User: Which surface of this ester cyclase from an unclassified Sphingomonas does the 65-residue minibinder cover?

Target: MTTPEVQAGLTMEIYEGFKLNQTKRWNAIVHPDVMTNSPAGRDIAGREALQSWIKAFHVAFDLRVDLIDHYLAGDRGLVTINLHWKHDRGAFFGLEPTGQSGTSIESFILQLKDGLVTHFTVADQSLDLAIYLHEQGMEMPRRATPPALIAG

Starting binder: SPLERIEFFEAVAEIDFFLFKNGLTPEEYKEVKKAIDELMKKTNSEKDRKILKRLEDYLNQKPVQ

Here is the predicted structure of the unmutated complex.
């Protein structure tokens, strides 16, 4: 059972871990079997895979991250960021750097169980990074869990 | 409210999934368009309408099988 103090700090830990490339901080707050869904990236199963993806992103891109908003409502959380990116540092899953840059507004949507994040979902509301990766030929996820709303 | 904001972005994430999956069937297009239309009716926020319009514009550029 998550205490109020742990819940109050969890979204800041998600933000700072992402921003500062310090996702080992997530070992205390993200479930080892977390499922990650992203429109811009890969279907990612497990905490270590998620952490490796974030590290690869920081290696390949020059990133500047600003916090727009964050909060918890029970067992659900939100972190919204302004993500300034430039693909000029290295290959990203086989995509060679192009020197292109953009600004993406993304929300990290968190589902918690027993105080640990079990689902990490990215909503890209500006679409800039997702479109860039798609246009550069990155294989988009086909194995992410489909939305429940297909049937209506 | 915080919960309403989370629910809005959960819906955005579901729409994003279809915008970037490999292949979009006519049935999927119809359901995504319906989801966007329903969110557009519910929101009173100009910011949210701009988000939804951007998603709709990209949806309309996708090939449908």

Advisor: The binder's first helix lies across target strands bearing Y71, R76, L78, I109 and A123, and reaches a loop around P147. Its third helix meets the target's Q125 to L127, near a helix bearing I131 and H134. All structures and binding changes here are computed by a model, not measured.

User: What does I51A/R54E do to the binder?

Advisor: Predicted affinity falls. A51 still touches the target's Q125, but E54 loses arginine's hydrogen bond to the target's S126 backbone and its salt bridge with D128. Placing a negative charge near that aspartate may hurt, though the mutations aren't separated.

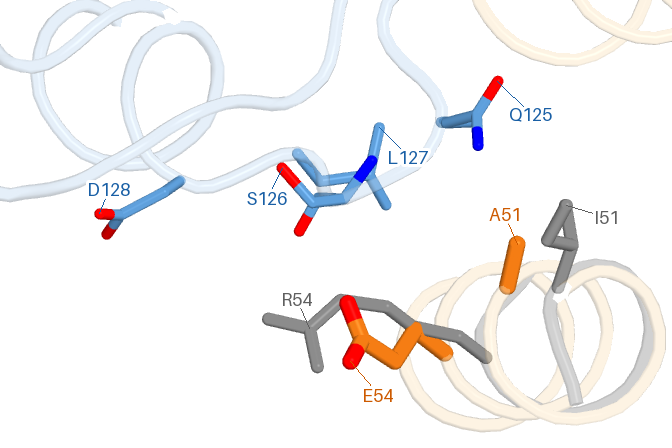
I51A/R54E beside target Q125 to D128, with old side chains gray, new ones orange and target residues blue. In every panel, a dashed line is a polar contact in that particular model; the text follows the consensus of the predictions, so the two can differ.

User: And V12Y/F20L?

Advisor: The design ranks far lower. Y12 keeps valine's contact with the target's A123 and adds hydrogen bonds to the D124 and Q125 backbones. However, F20 fills a largely hydrophobic target patch, where leucine loses L127 and I131. Either the bulkier tyrosine or the missing ring could be responsible.

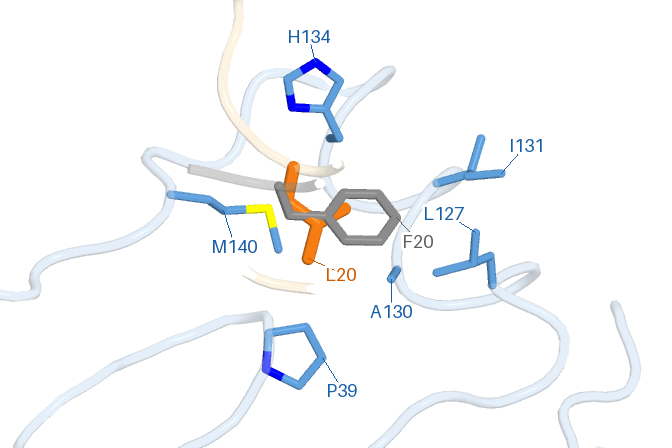
F20L with target P39, L127, A130, I131, H134 and M140.

User: How about I6M/F20L?

Advisor: This pair is predicted to diminish binding. M6 adds the target's Y71 to isoleucine's contacts, while L20 loses I131 and H134, and binder R54 loses its polar bonds. The recurring F20L is a suspect, but it isn't isolated.

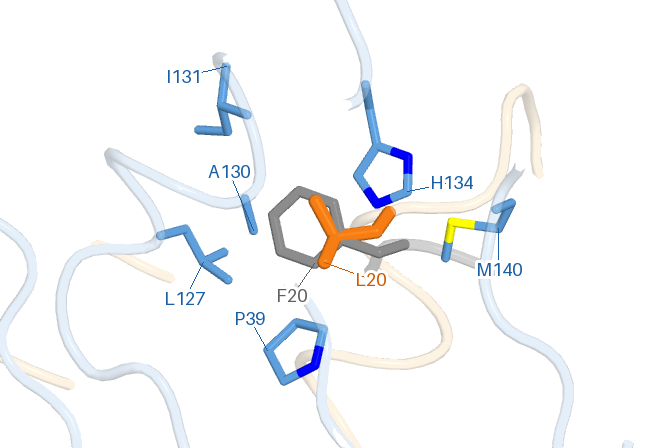
F20L amid target P39, L127, I131 and H134.

User: What happens with V12S/N22D?

Advisor: The predicted effect is negative. S12 trades valine's nonpolar contact with the target's A123 for a hydrogen bond to Q125, and binder A13 also leaves A123. Loop position 22 makes no lasting contact either way, so lost packing is a plausible cause.

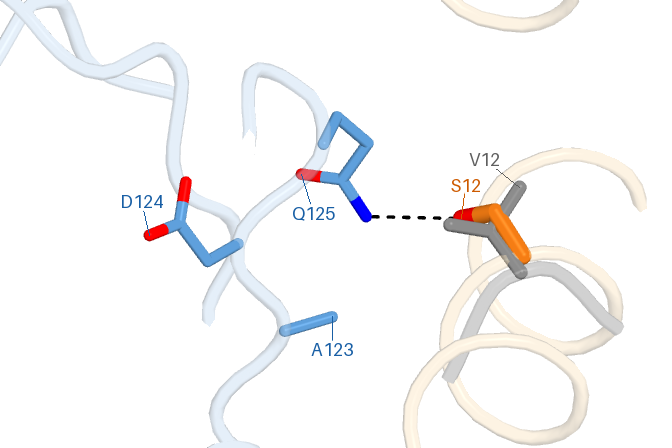
V12S beside target A123, D124 and Q125.

User: What about F20H/L55M?

Advisor: It ranks lower. Histidine keeps a ring but is smaller and more polar, and it loses the target's I131 and H134. In the third helix, M55 only grazes L127, which leucine rests against. Both changes may loosen hydrophobic packing.

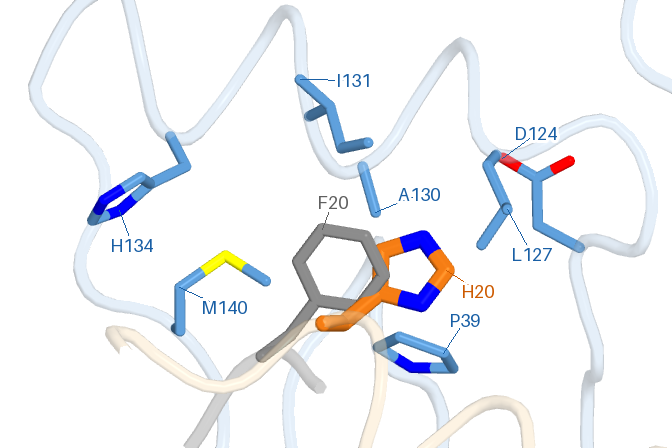
F20H with target P39, L127, I131, H134 and M140.

User: How does A13L fare?

Advisor: Predicted affinity falls sharply. Alanine in the first helix sits against the target's A123, whereas leucine meets I109 and T121 instead. There is probably too little room between helix and strands for the larger side chain.

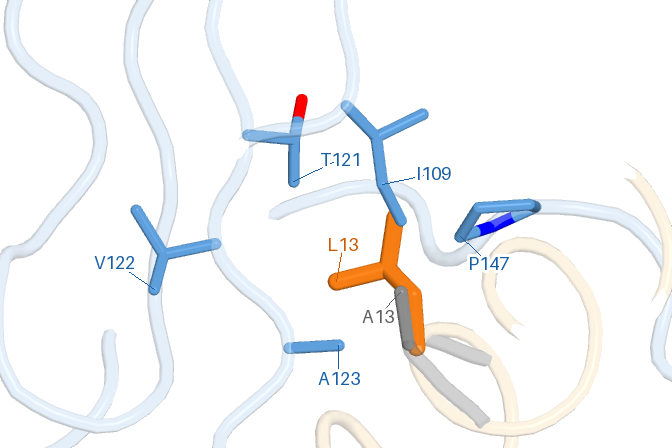
A13L near target I109, T121 and A123.

User: And F18V?

Advisor: It is predicted to be harmful. F18 touches P147 and I150 in the target's loop, and valine has no stable contact. Binder E14 and F17 also lose contacts there, suggesting the large ring helps hold this loop against the helix.

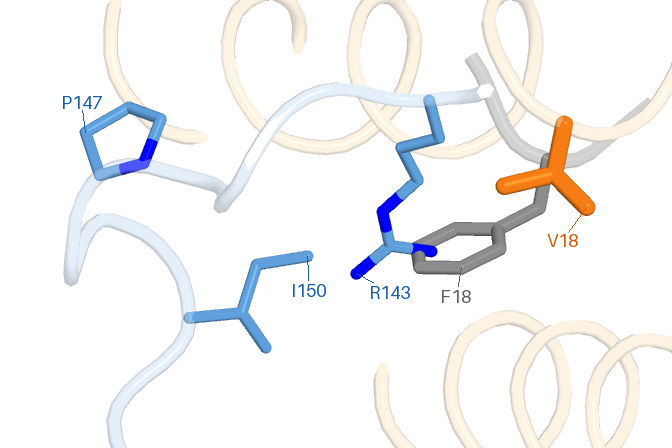
F18V beside target R143, P147 and I150.

User: What does L3E do?

Advisor: It is predicted to be harmless, ranking about level. Near the helix's start, leucine leans on the target's R76, while glutamate touches A73 and forms no salt bridge. The starting design remains the incumbent.

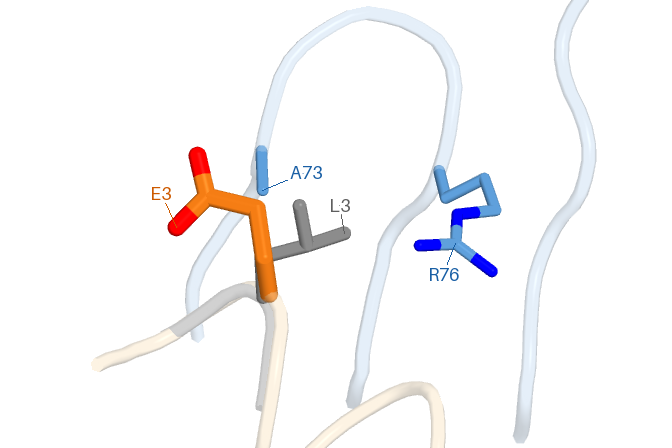
L3E near target A73 and R76.

User: How about K21Q?

Advisor: Predicted affinity rises, making this the incumbent. K21, in the loop after the first helix, has no persistent contact, but Q21 lies against the target's R142. Binder N22 also gains a backbone hydrogen bond with M140. Removing a positive charge near the target's R142 and R143 plausibly lets the loops approach.

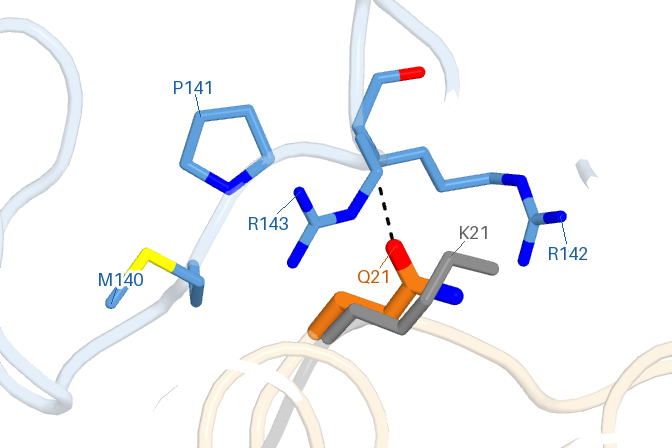
K21Q beside target M140 to R143.

User: What does P2R/D16N do on that background?

Advisor: It is predicted to boost binding, and both mutations join K21Q in the incumbent. R2 keeps proline's contact with the target's Y71 and adds a hydrogen bond to the L72 backbone. N16 retains aspartate's contacts with the target's P39 and D124, including the backbone hydrogen bond, while shedding a negative charge beside D124. Either could account for the gain.

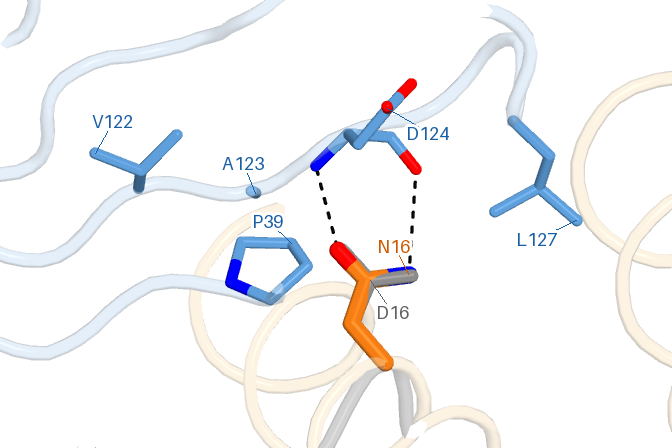
D16N with target P39, A123, D124 and L127.

User: And R2W?

Advisor: It ranks below the incumbent. Tryptophan touches the target's D69, Y71 and L78 but gives up the hydrogen bond to L72, and binder I6 loses Y71. The added surface apparently doesn't make up for those losses.

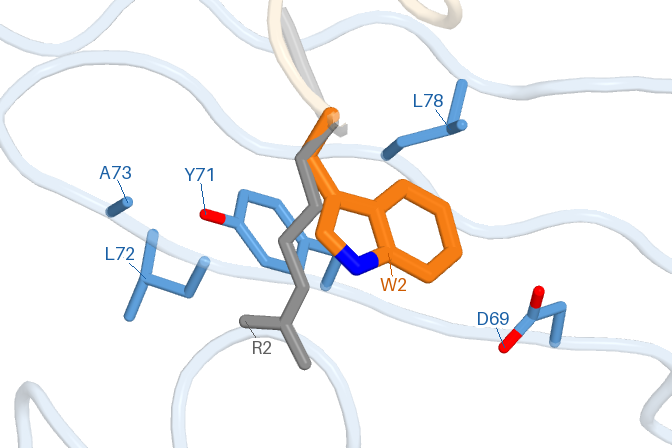
R2W near target D69, Y71, L72 and L78.

User: What about E28P?

Advisor: The predicted effect is strongly negative. E28, in the second helix, forms a salt bridge with the target's R142, and proline loses it. Backbone hydrogen bonds from binder N22 and G23 to the target's loop also vanish. Proline may additionally distort the helix, so charge needn't be the whole explanation.

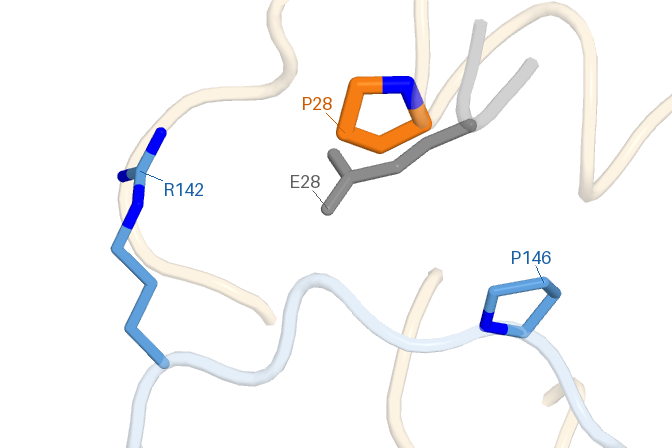
E28P with target R142 and P146.

User: How does I6V fare?

Advisor: Predicted affinity holds about steady, and the incumbent stays. Isoleucine touches the target's Y71, R76, G77 and L78, while the shorter valine keeps only R76. Binder E14 gains a salt bridge with R143, which might compensate.

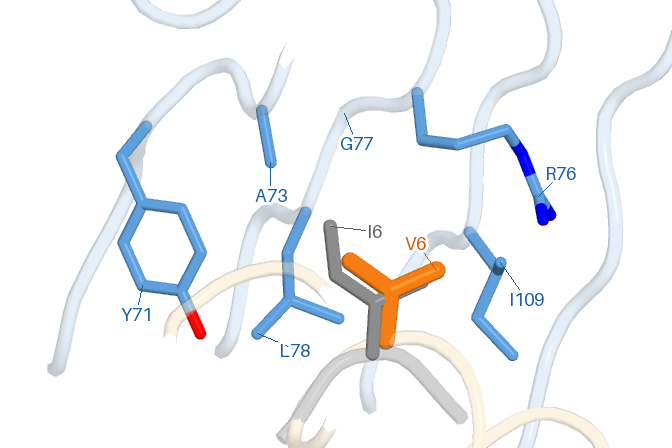
I6V near target Y71, R76, G77 and L78.

User: And R2F?

Advisor: It is predicted to diminish binding. Phenylalanine spreads over the target's Y71, A73 and R76 to L78. As with tryptophan, though, the L72 hydrogen bond disappears and binder I6 loses Y71, suggesting that arginine's polar reach suits this spot better than a ring.

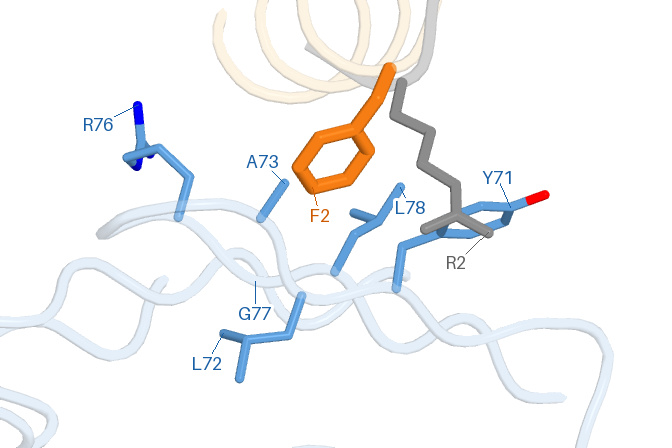
R2F beside target Y71, L72, A73 and R76 to L78.

User: What does E14Q/I15V do?

Advisor: The predicted effect is neutral, so neither is kept. Q14 loses glutamate's contact with the target's P147, keeps L149 and hydrogen-bonds to the A148 and I150 backbones. Position 15 only brushes L149 either way. The new bonds bring no evident net gain.

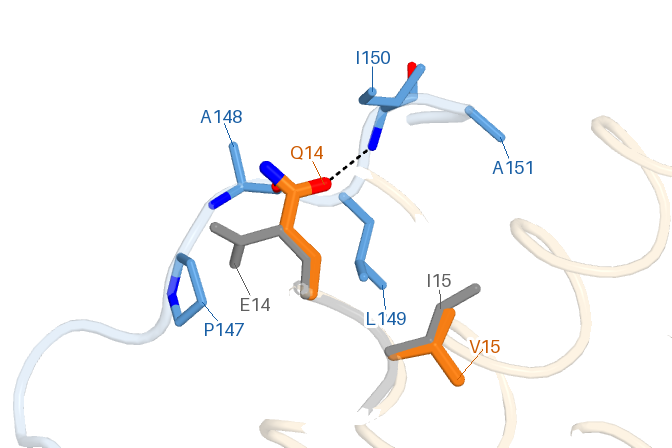
E14Q/I15V along target P147 to A151.

User: How about A11I?

Advisor: It ranks about level with the incumbent and isn't kept. Alanine skims the target's L149, whereas isoleucine reaches I150, but binder F17 loses P147. This position seems to have room for bulk without rewarding it.

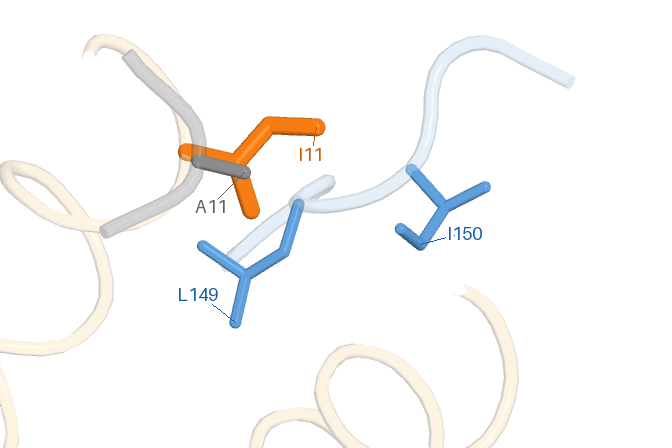
A11I beside target L149 and I150.

User: And A13D/A35D?

Advisor: Predicted affinity falls. D13 keeps alanine's contact with the target's A123, touches T121 and forms a salt bridge with the target's R42. In the second helix, D35 still meets L149, and binder N22 loses its bond with M140. Putting charges against nonpolar residues may outweigh the salt bridge, though neither mutation is isolated.

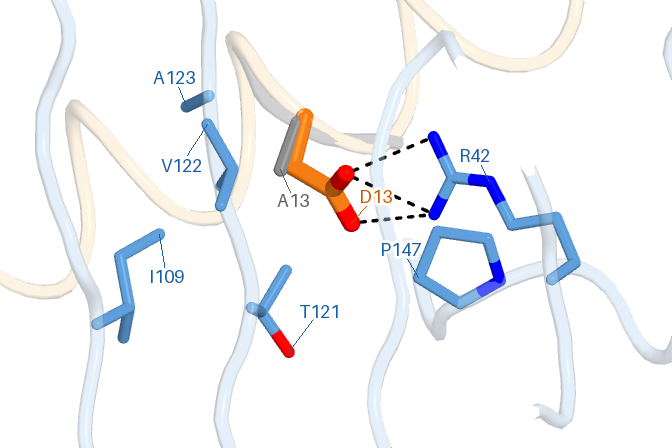
A13D near target R42, T121 and A123.

User: Which design ranks best overall?

Advisor: The one carrying P2R/D16N/K21Q, which ranks far above the start and has a confidently predicted interface.

Its sequence: SRLERIEFFEAVAEINFFLFQNGLTPEEYKEVKKAIDELMKKTNSEKDRKILKRLEDYLNQKPVQ

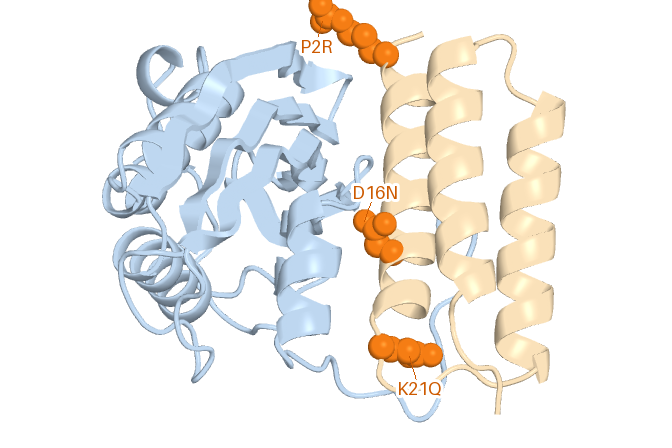
The whole complex, with the target pale blue, the binder pale orange and side chains differing from the start as orange spheres.

User: So what does this target want from a binder?

Advisor: The predictions favor a first helix that fits closely against the target's strands, with a small alanine at 13 facing A123 and a large ring at 18 against the loop around L149. They also favor keeping binder V12, F20 in the patch around L127 and I131, and R54 and L55 in the third helix, although these are only changed in pairs. Binder F9, on the target's L78 and I109, and E10, paired with R76, belong to the interface but are untested.

Among polar positions, the predictions favor neutral Q21 and acidic E28 at the target's R142, and R2 near the L72 backbone together with N16 beside D124. Binder positions 3, 6, 11, 14 and 15 appear more tolerant. The changes to avoid are bulk at 13, a small side chain at 18, aromatics at 2 and proline at 28, and probably charges against nonpolar patches. Extra contacts alone don't assure higher predicted affinity.